The starting design was a 120-residue nanobody (VHH) directed at a lipocalin-like domain-containing protein from Bacteroidota.

Target sequence: MKRTTCLCIVFFLALFTTSCQKNFNHYRELAYGKWELVSVDGAAPAAGEQLYFKTSTSVSLTREGIAYDGQYQFYSNVLTTYFEKYQNLYQEWRIQVMKDSLMRAVVELREMNSDTLDTGSILEYRKIPL

Starting sequence: QVQLQESGGGLVQAGGSLRLSCAASGSGIRIVNAGWYRQAPGKQRELVAHSIDNIGTNYADSVKGRFTISRDNAKNTVYLQMNSLKPEDTAVYYCNARILDADDNAYRYWGQGTQVTVSS

Predicted complex (target, then binder):
Amino acid sequence: MKRTTCLCIVFFLALFTTSCQKNFNHYRELAYGKWELVSVDGAAPAAGEQLYFKTSTSVSLTREGIAYDGQYQFYSNVLTTYFEKYQNLYQEWRIQVMKDSLMRAVVELREMNSDTLDTGSILEYRKIPL
Amino acid sequence: QVQLQESGGGLVQAGGSLRLSCAASGSGIRIVNAGWYRQAPGKQRELVAHSIDNIGTNYADSVKGRFTISRDNAKNTVYLQMNSLKPEDTAVYYCNARILDADDNAYRYWGQGTQVTVSS
């Protein structure tokens, strides 16, 4: 089924099923808003962190009270973020869960400047009020 | 099946230039984000440059102003133009890319590497 044909079929079927929605970046719609880091590999985070998905391309990272503007994109269930002013922090995450107030993701790539950082960590964020 | 293939490496005198290419094979694919990494013997692999979809580029301080990452989305190819090469740029250069395939999977791929040797 071609994407255009699938979209037409999904339109008729989407009134009755939601499974076809996986291919249309619904994660971006769910992500909009502010999120607080609440778990790293099941433990409390070493430091506080918030992500604020402000527009369709803009995200802010707040750590230790300092906010850094950045950009993001979803590609299927993969989130990419880039914060030039925070040591060129670049991250790619695979979303495992994103429901209402919970986001759980696996870090598949994390780099600052020219250094590759540890990967494989499972991060959980909880949506918080603006 | 998606694969990345680097080319353009070789031996060059200090001060010279090389252009590396990284071609992604596959039908209905799109390069999302791509980067060049390098590893010299006995050293950790390090990021050289990223091309980040719709955002821009990022370079390691050691190559800023000398190297330029670019891409041609119609050819699914990423380039690294390396100017003013120095002996310390000697390394195996690897392409890495997150690629959105025809089935809307977004996997990350590595190339096999291409040797760059800069003689003094």

All structures and outcomes described here were computed predictions rather than laboratory measurements. Residues are numbered sequentially along each chain, without an antibody numbering scheme.

The binder sat across the target's strands. Its CDR1 and CDR2 covered a tyrosine-rich patch, with Val32 against target Tyr75 and Ile52 against target Tyr82 and Tyr90. In CDR3, Arg98 formed salt bridges with target Glu92 and Glu108. Binder His50 and framework Tyr37 hydrogen-bonded to target Glu111. Each variant was built on and compared with the best design so far, termed the reference.

## Variant 1: position 102

With glycine in place of Ala102, the binder was predicted to hold the target about as well as the reference. Neither residue made steady target contact from this CDR3 position, and the loss of contacts at binder Ala106 and Arg108 carried no evident cost. Alanine was retained.

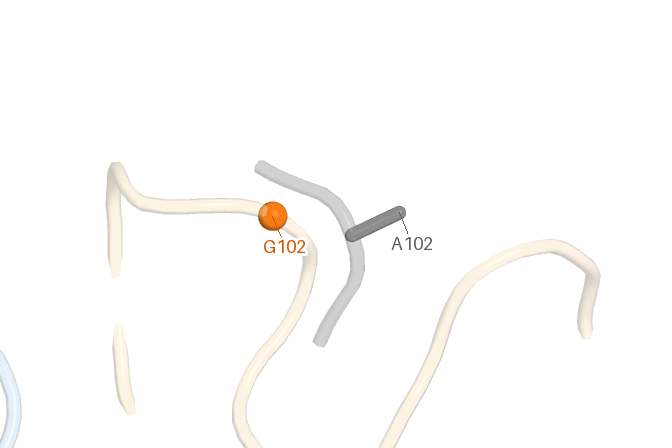
Glycine in place of Ala102, with the old side chain gray and the new orange; target residues, blue elsewhere, are too distant to appear. Only one of the repeated predictions is pictured each time, with dashes for its possible hydrogen bonds; some don't hold up in repeat predictions, and the text doesn't count them.

## Variant 2: position 52

Glycine in place of Ile52 lowered the predicted affinity and was rejected. Packing against target Tyr82 and Tyr90 disappeared, and the binder shifted its pose. This suggested that CDR2 needed a hydrophobic side chain here to seat it on the aromatic rings.

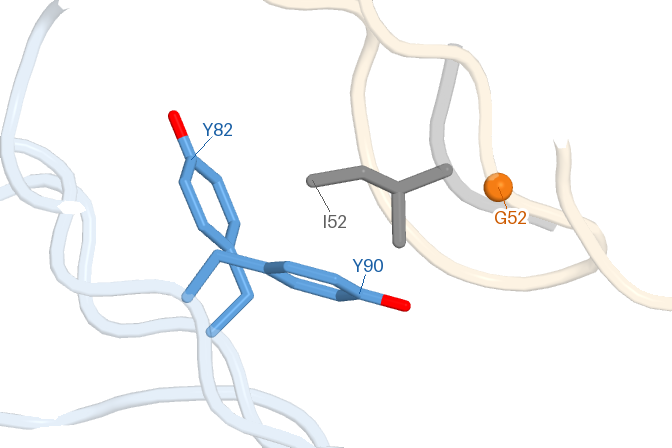
Glycine in place of Ile52, beside target Tyr82 and Tyr90.

## Variant 3: position 52

Modelled binding with leucine in place of Ile52 was on par with the reference. Leucine preserved the contacts with target Tyr82 and Tyr90, implying that nonpolar bulk mattered more than exact branching. Isoleucine stayed.

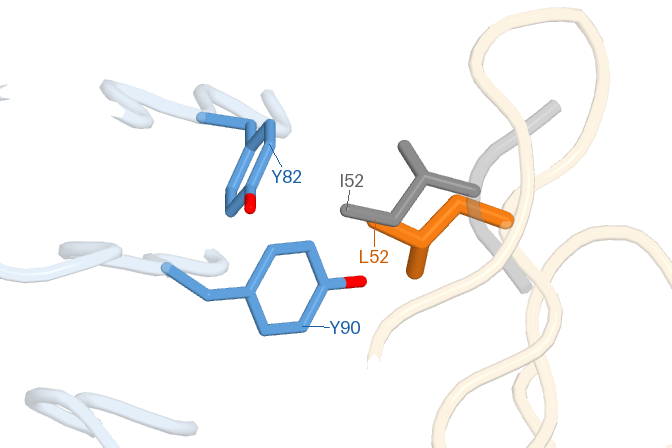
Leucine in place of Ile52, beside target Tyr82 and Tyr90.

## Variant 4: position 54

The variant with tryptophan in place of Asn54 was essentially unchanged in predicted binding and was not kept. Asparagine had only grazed target Gln73, whereas tryptophan spread over target Gln71, Tyr72, Gln73, Tyr75 and Thr80 through Tyr82, hydrogen-bonding to Thr80. Its CDR2 neighbours Ile52, Asp53 and Ile55 gave up contacts, which may have cancelled the benefit.

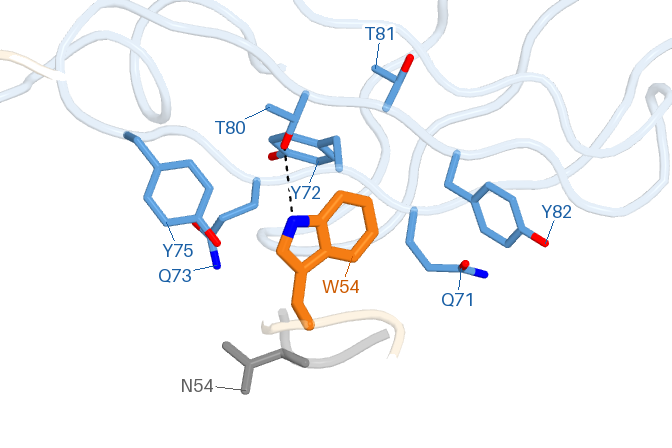
Tryptophan in place of Asn54, among target residues including Gln73, Tyr75, Thr80 and Tyr82.

## Variant 5: position 33

Carrying leucine in place of Asn33, the modelled complex appeared as stable as the reference. This CDR1 position exchanged packing and a hydrogen bond with target Tyr90 for packing against target Tyr75, Thr80 and Glu92. The trade was apparently even, and asparagine remained.

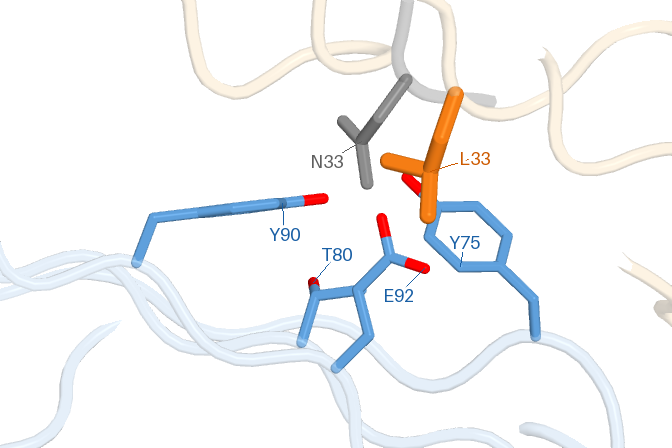
Leucine in place of Asn33, with target Tyr75, Thr80, Tyr90 and Glu92.

## Variant 6: positions 58 and 98

The variant with glutamine in place of Asn58 and tyrosine in place of Arg98 was predicted to bind far less tightly and was discarded. In CDR2, glutamine still touched target Tyr82 but lost Asn88. Tyrosine maintained packing against target Val78 and Glu92, but replaced the salt bridges with hydrogen bonds to target Arg94 and Glu108. Lost charge pairing was a plausible cause, although the substitutions were not tested separately.

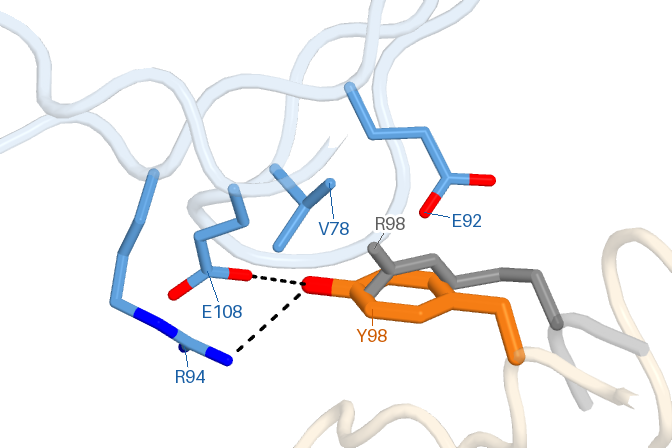
Tyrosine in place of Arg98, with target Val78, Glu92, Arg94 and Glu108.

## Variant 7: position 50

With phenylalanine in place of His50, computed affinity held, and the reference stood. The new CDR2 ring still lay against target Tyr90 and also reached Leu109, but could not hydrogen-bond to target Glu111. Added nonpolar contact may have balanced that loss and the loss of a backbone hydrogen bond between binder Leu47 and target Ser114.

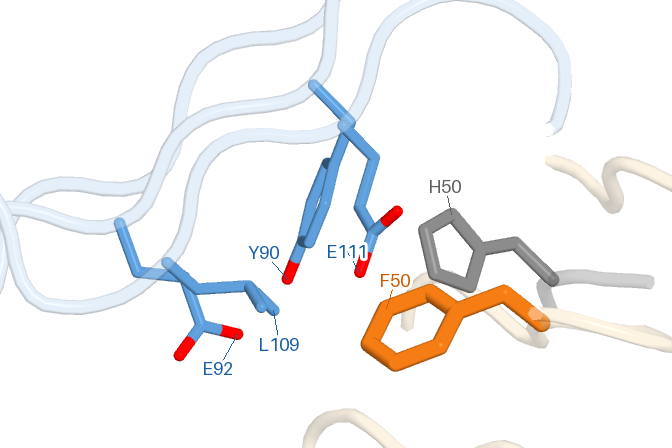
Phenylalanine in place of His50, with target Tyr90, Glu92, Leu109 and Glu111.

## Variant 8: positions 30 and 32

Predicted binding with isoleucine in place of Arg30 and leucine in place of Val32 roughly matched the reference. Position 30 went from brushing target Tyr75 to resting on target Arg3, while position 32 stayed against Tyr75. Their individual effects could not be read from this variant, and the pair was not adopted.

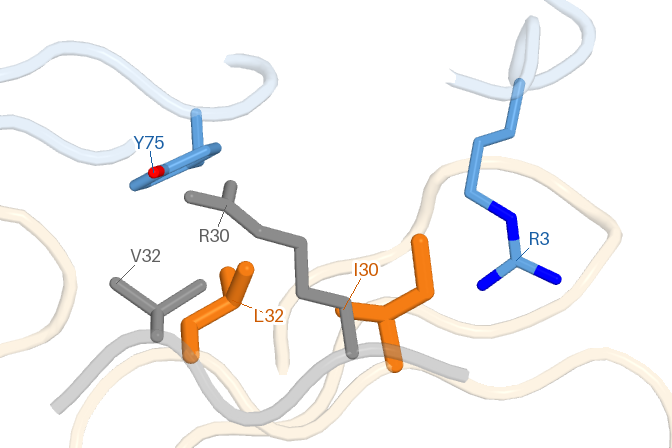
Isoleucine in place of Arg30 and leucine in place of Val32, with target Arg3 and Tyr75.

## Variant 9: position 30

In modelled binding, the variant with asparagine in place of Arg30 was effectively unchanged. The shorter, neutral side chain found no lasting partner, suggesting that arginine's marginal contact with target Tyr75 contributed little. Arginine was retained.

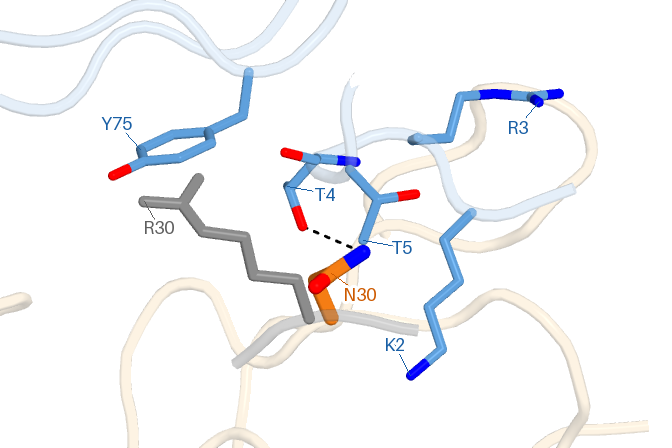
Asparagine in place of Arg30, near target Lys2, Arg3, Thr4, Thr5 and Tyr75.

## Variant 10: position 104

With glutamate in place of Asp104, the computed complex appeared about as stable as the reference, which was kept. The hydrogen bond to target Ser76 persisted. Because it came from the CDR3 backbone, lengthening the side chain at constant charge probably mattered little.

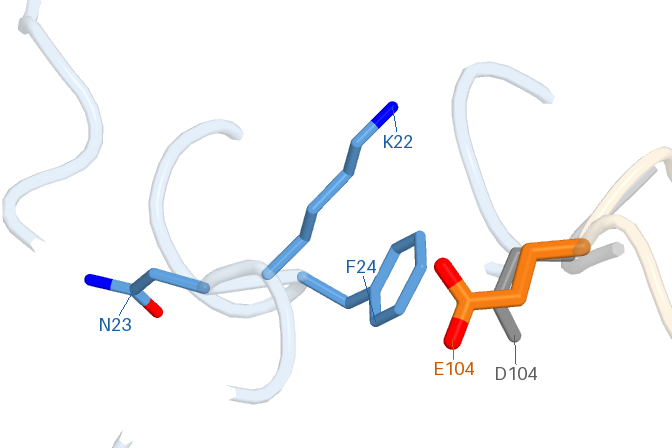
Glutamate in place of Asp104, near target Lys22, Asn23 and Phe24.

## Variant 11: position 32

The variant with only leucine in place of Val32 was predicted to bind more tightly and became the reference. Both residues lay against target Tyr75, and binder Ala106 lost its contact with that ring, so the contacts alone did not explain the gain. The larger side chain may have covered the ring better. By comparison, isoleucine at position 30 appeared to have masked this benefit in variant 8.

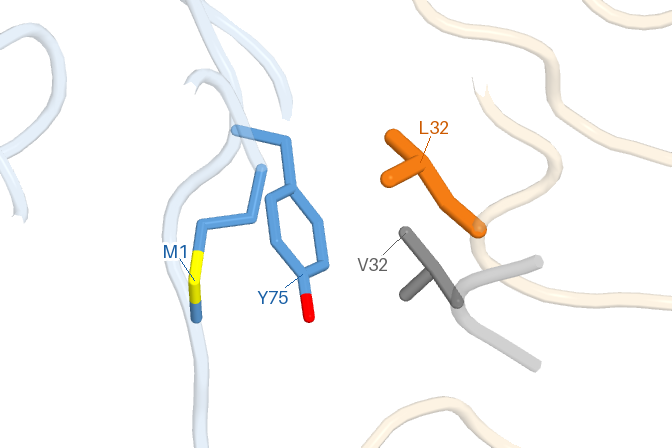
Leucine in place of Val32, with target Met1 and Tyr75.

## Variant 12: position 30

Glutamate in place of Arg30 decreased the expected affinity and was rejected. The glancing contact with target Tyr75 vanished, but asparagine had lost it without penalty. The negative charge may therefore have been unfavorable, although no specific contact showed why.

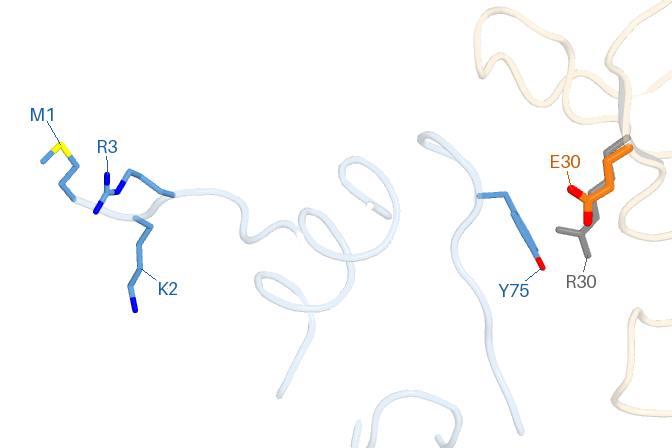
Glutamate in place of Arg30, near target Met1, Lys2, Arg3 and Tyr75.

## Variant 13: position 98

Predicted binding with glycine in place of Arg98 was far worse, and the binder could no longer be placed reliably on the target. Glycine had no side chain to cover target Val78 or pair with Glu92 and Glu108. Together with variant 6, this pointed to arginine as an anchor despite the like charge of nearby target Arg94, and it was retained.

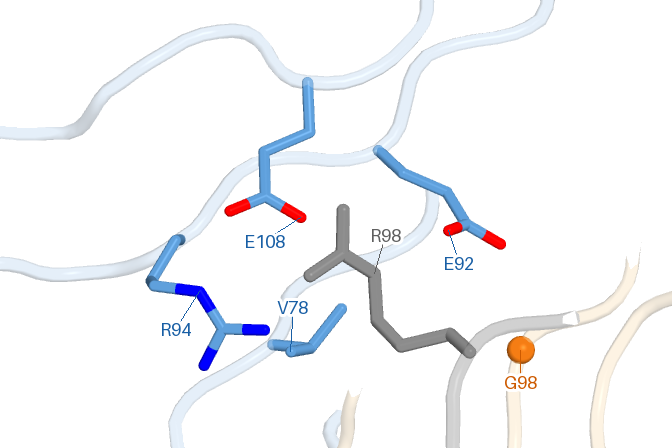
Glycine in place of Arg98, with target Val78, Glu92, Arg94 and Glu108.

## Variant 14: position 30

The variant with tyrosine in place of Arg30 was about unchanged in computed binding and was not carried forward. It exchanged a faint contact with target Tyr75 for another with target Lys22, consistent with a position at the interface rim.

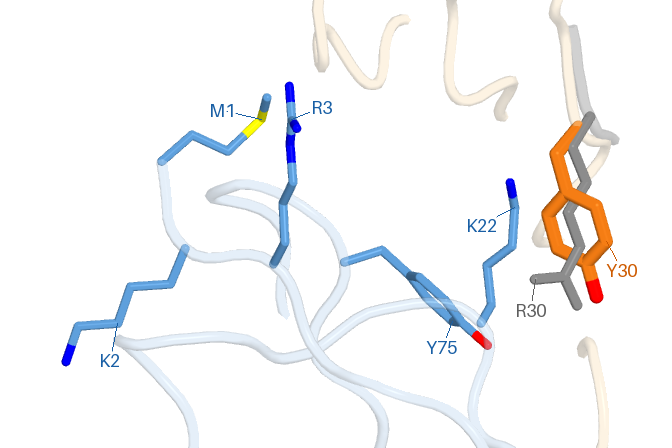
Tyrosine in place of Arg30, near target residues including Arg3, Lys22 and Tyr75.

## Variant 15: position 107

Carrying alanine in place of Tyr107, the modelled complex seemed as stable as the reference. The CDR3 tyrosine had rested against target Arg94, which alanine scarcely reached, and binder Arg108 lost its packing against target Leu109. The ring thus appeared dispensable, though it stayed in the reference.

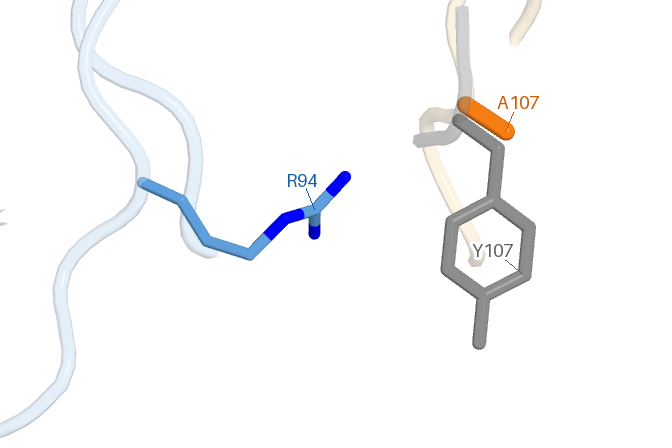
Alanine in place of Tyr107, beside target Arg94.

## Variant 16: position 50

With arginine in place of His50, the binder was expected to hold the target more tightly, and this variant became the reference. Arginine preserved packing against target Tyr90 and turned the hydrogen bond with target Glu111 into a salt bridge. A full positive charge beside that carboxylate probably outweighed the packing lost at binder Leu47.

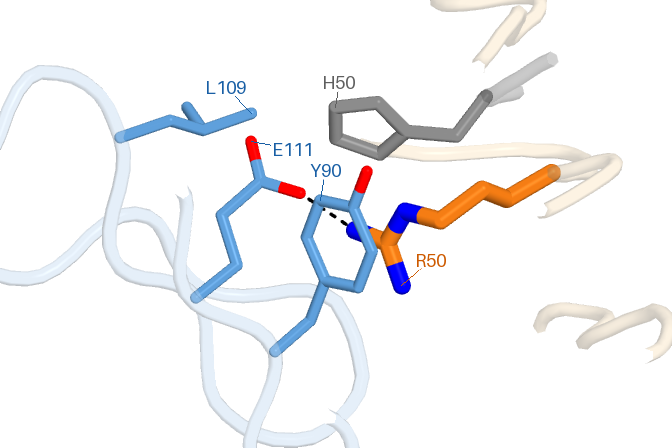
Arginine in place of His50, with target Tyr90, Leu109 and Glu111.

## Variant 17: positions 32 and 108

Isoleucine in place of Leu32, together with methionine in place of Arg108, increased the predicted affinity, and both were kept. Isoleucine remained against target Tyr75. Methionine gave up arginine's hydrogen bond to the backbone of target Glu108 but stayed against target Leu109, a suitable partner for a nonpolar side chain. Binder Asn33 and Leu47 also gained contacts, while Asn54 lost a hydrogen bond. Neither substitution could be credited alone.

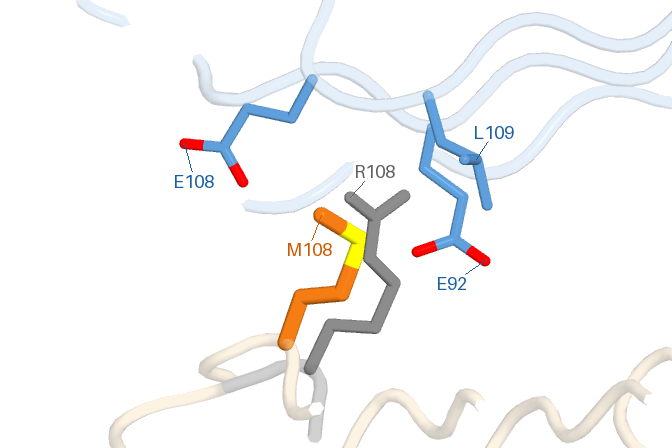
Methionine in place of Arg108, with target Glu92, Glu108 and Leu109.

## Final design and target preferences

The best design was variant 17, which differed from the start by Ile32, Arg50 and Met108. It was predicted to bind far better than the starting design, with a confidently modelled interface.

Final sequence: QVQLQESGGGLVQAGGSLRLSCAASGSGIRIINAGWYRQAPGKQRELVARSIDNIGTNYADSVKGRFTISRDNAKNTVYLQMNSLKPEDTAVYYCNARILDADDNAYMYWGQGTQVTVSS

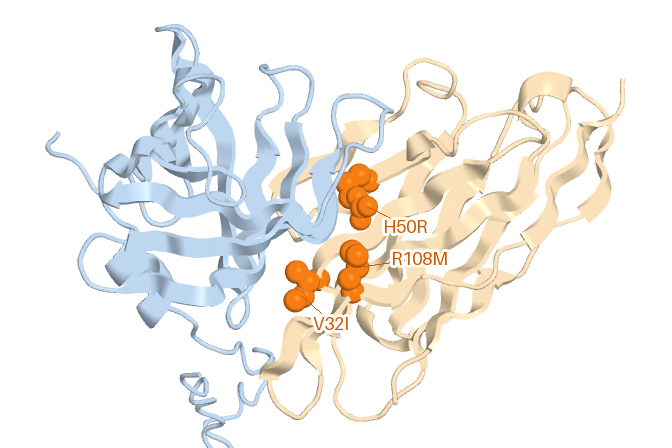
The final complex, with the target pale blue, the binder pale orange and side chains that differ from the start as orange spheres.

The predictions favored a binder that met the target's glutamates with positive charge and its tyrosines with aliphatic side chains. The charge came from Arg98, paired with target Glu92 and Glu108, and Arg50, paired with target Glu111. The packing came from isoleucine or leucine at position 52 against target Tyr82 and Tyr90, and at position 32 against target Tyr75. Methionine at 108 suited target Leu109, although it was tested only together with Ile32.

The predictions argued against replacing Arg98 with a neutral residue, removing the side chain at position 52, or placing glutamate, and possibly isoleucine, at position 30. The substitutions tried at binder positions 33, 54, 102, 104 and 107 were tolerated without predicted benefit, even when a larger side chain touched much more of the target.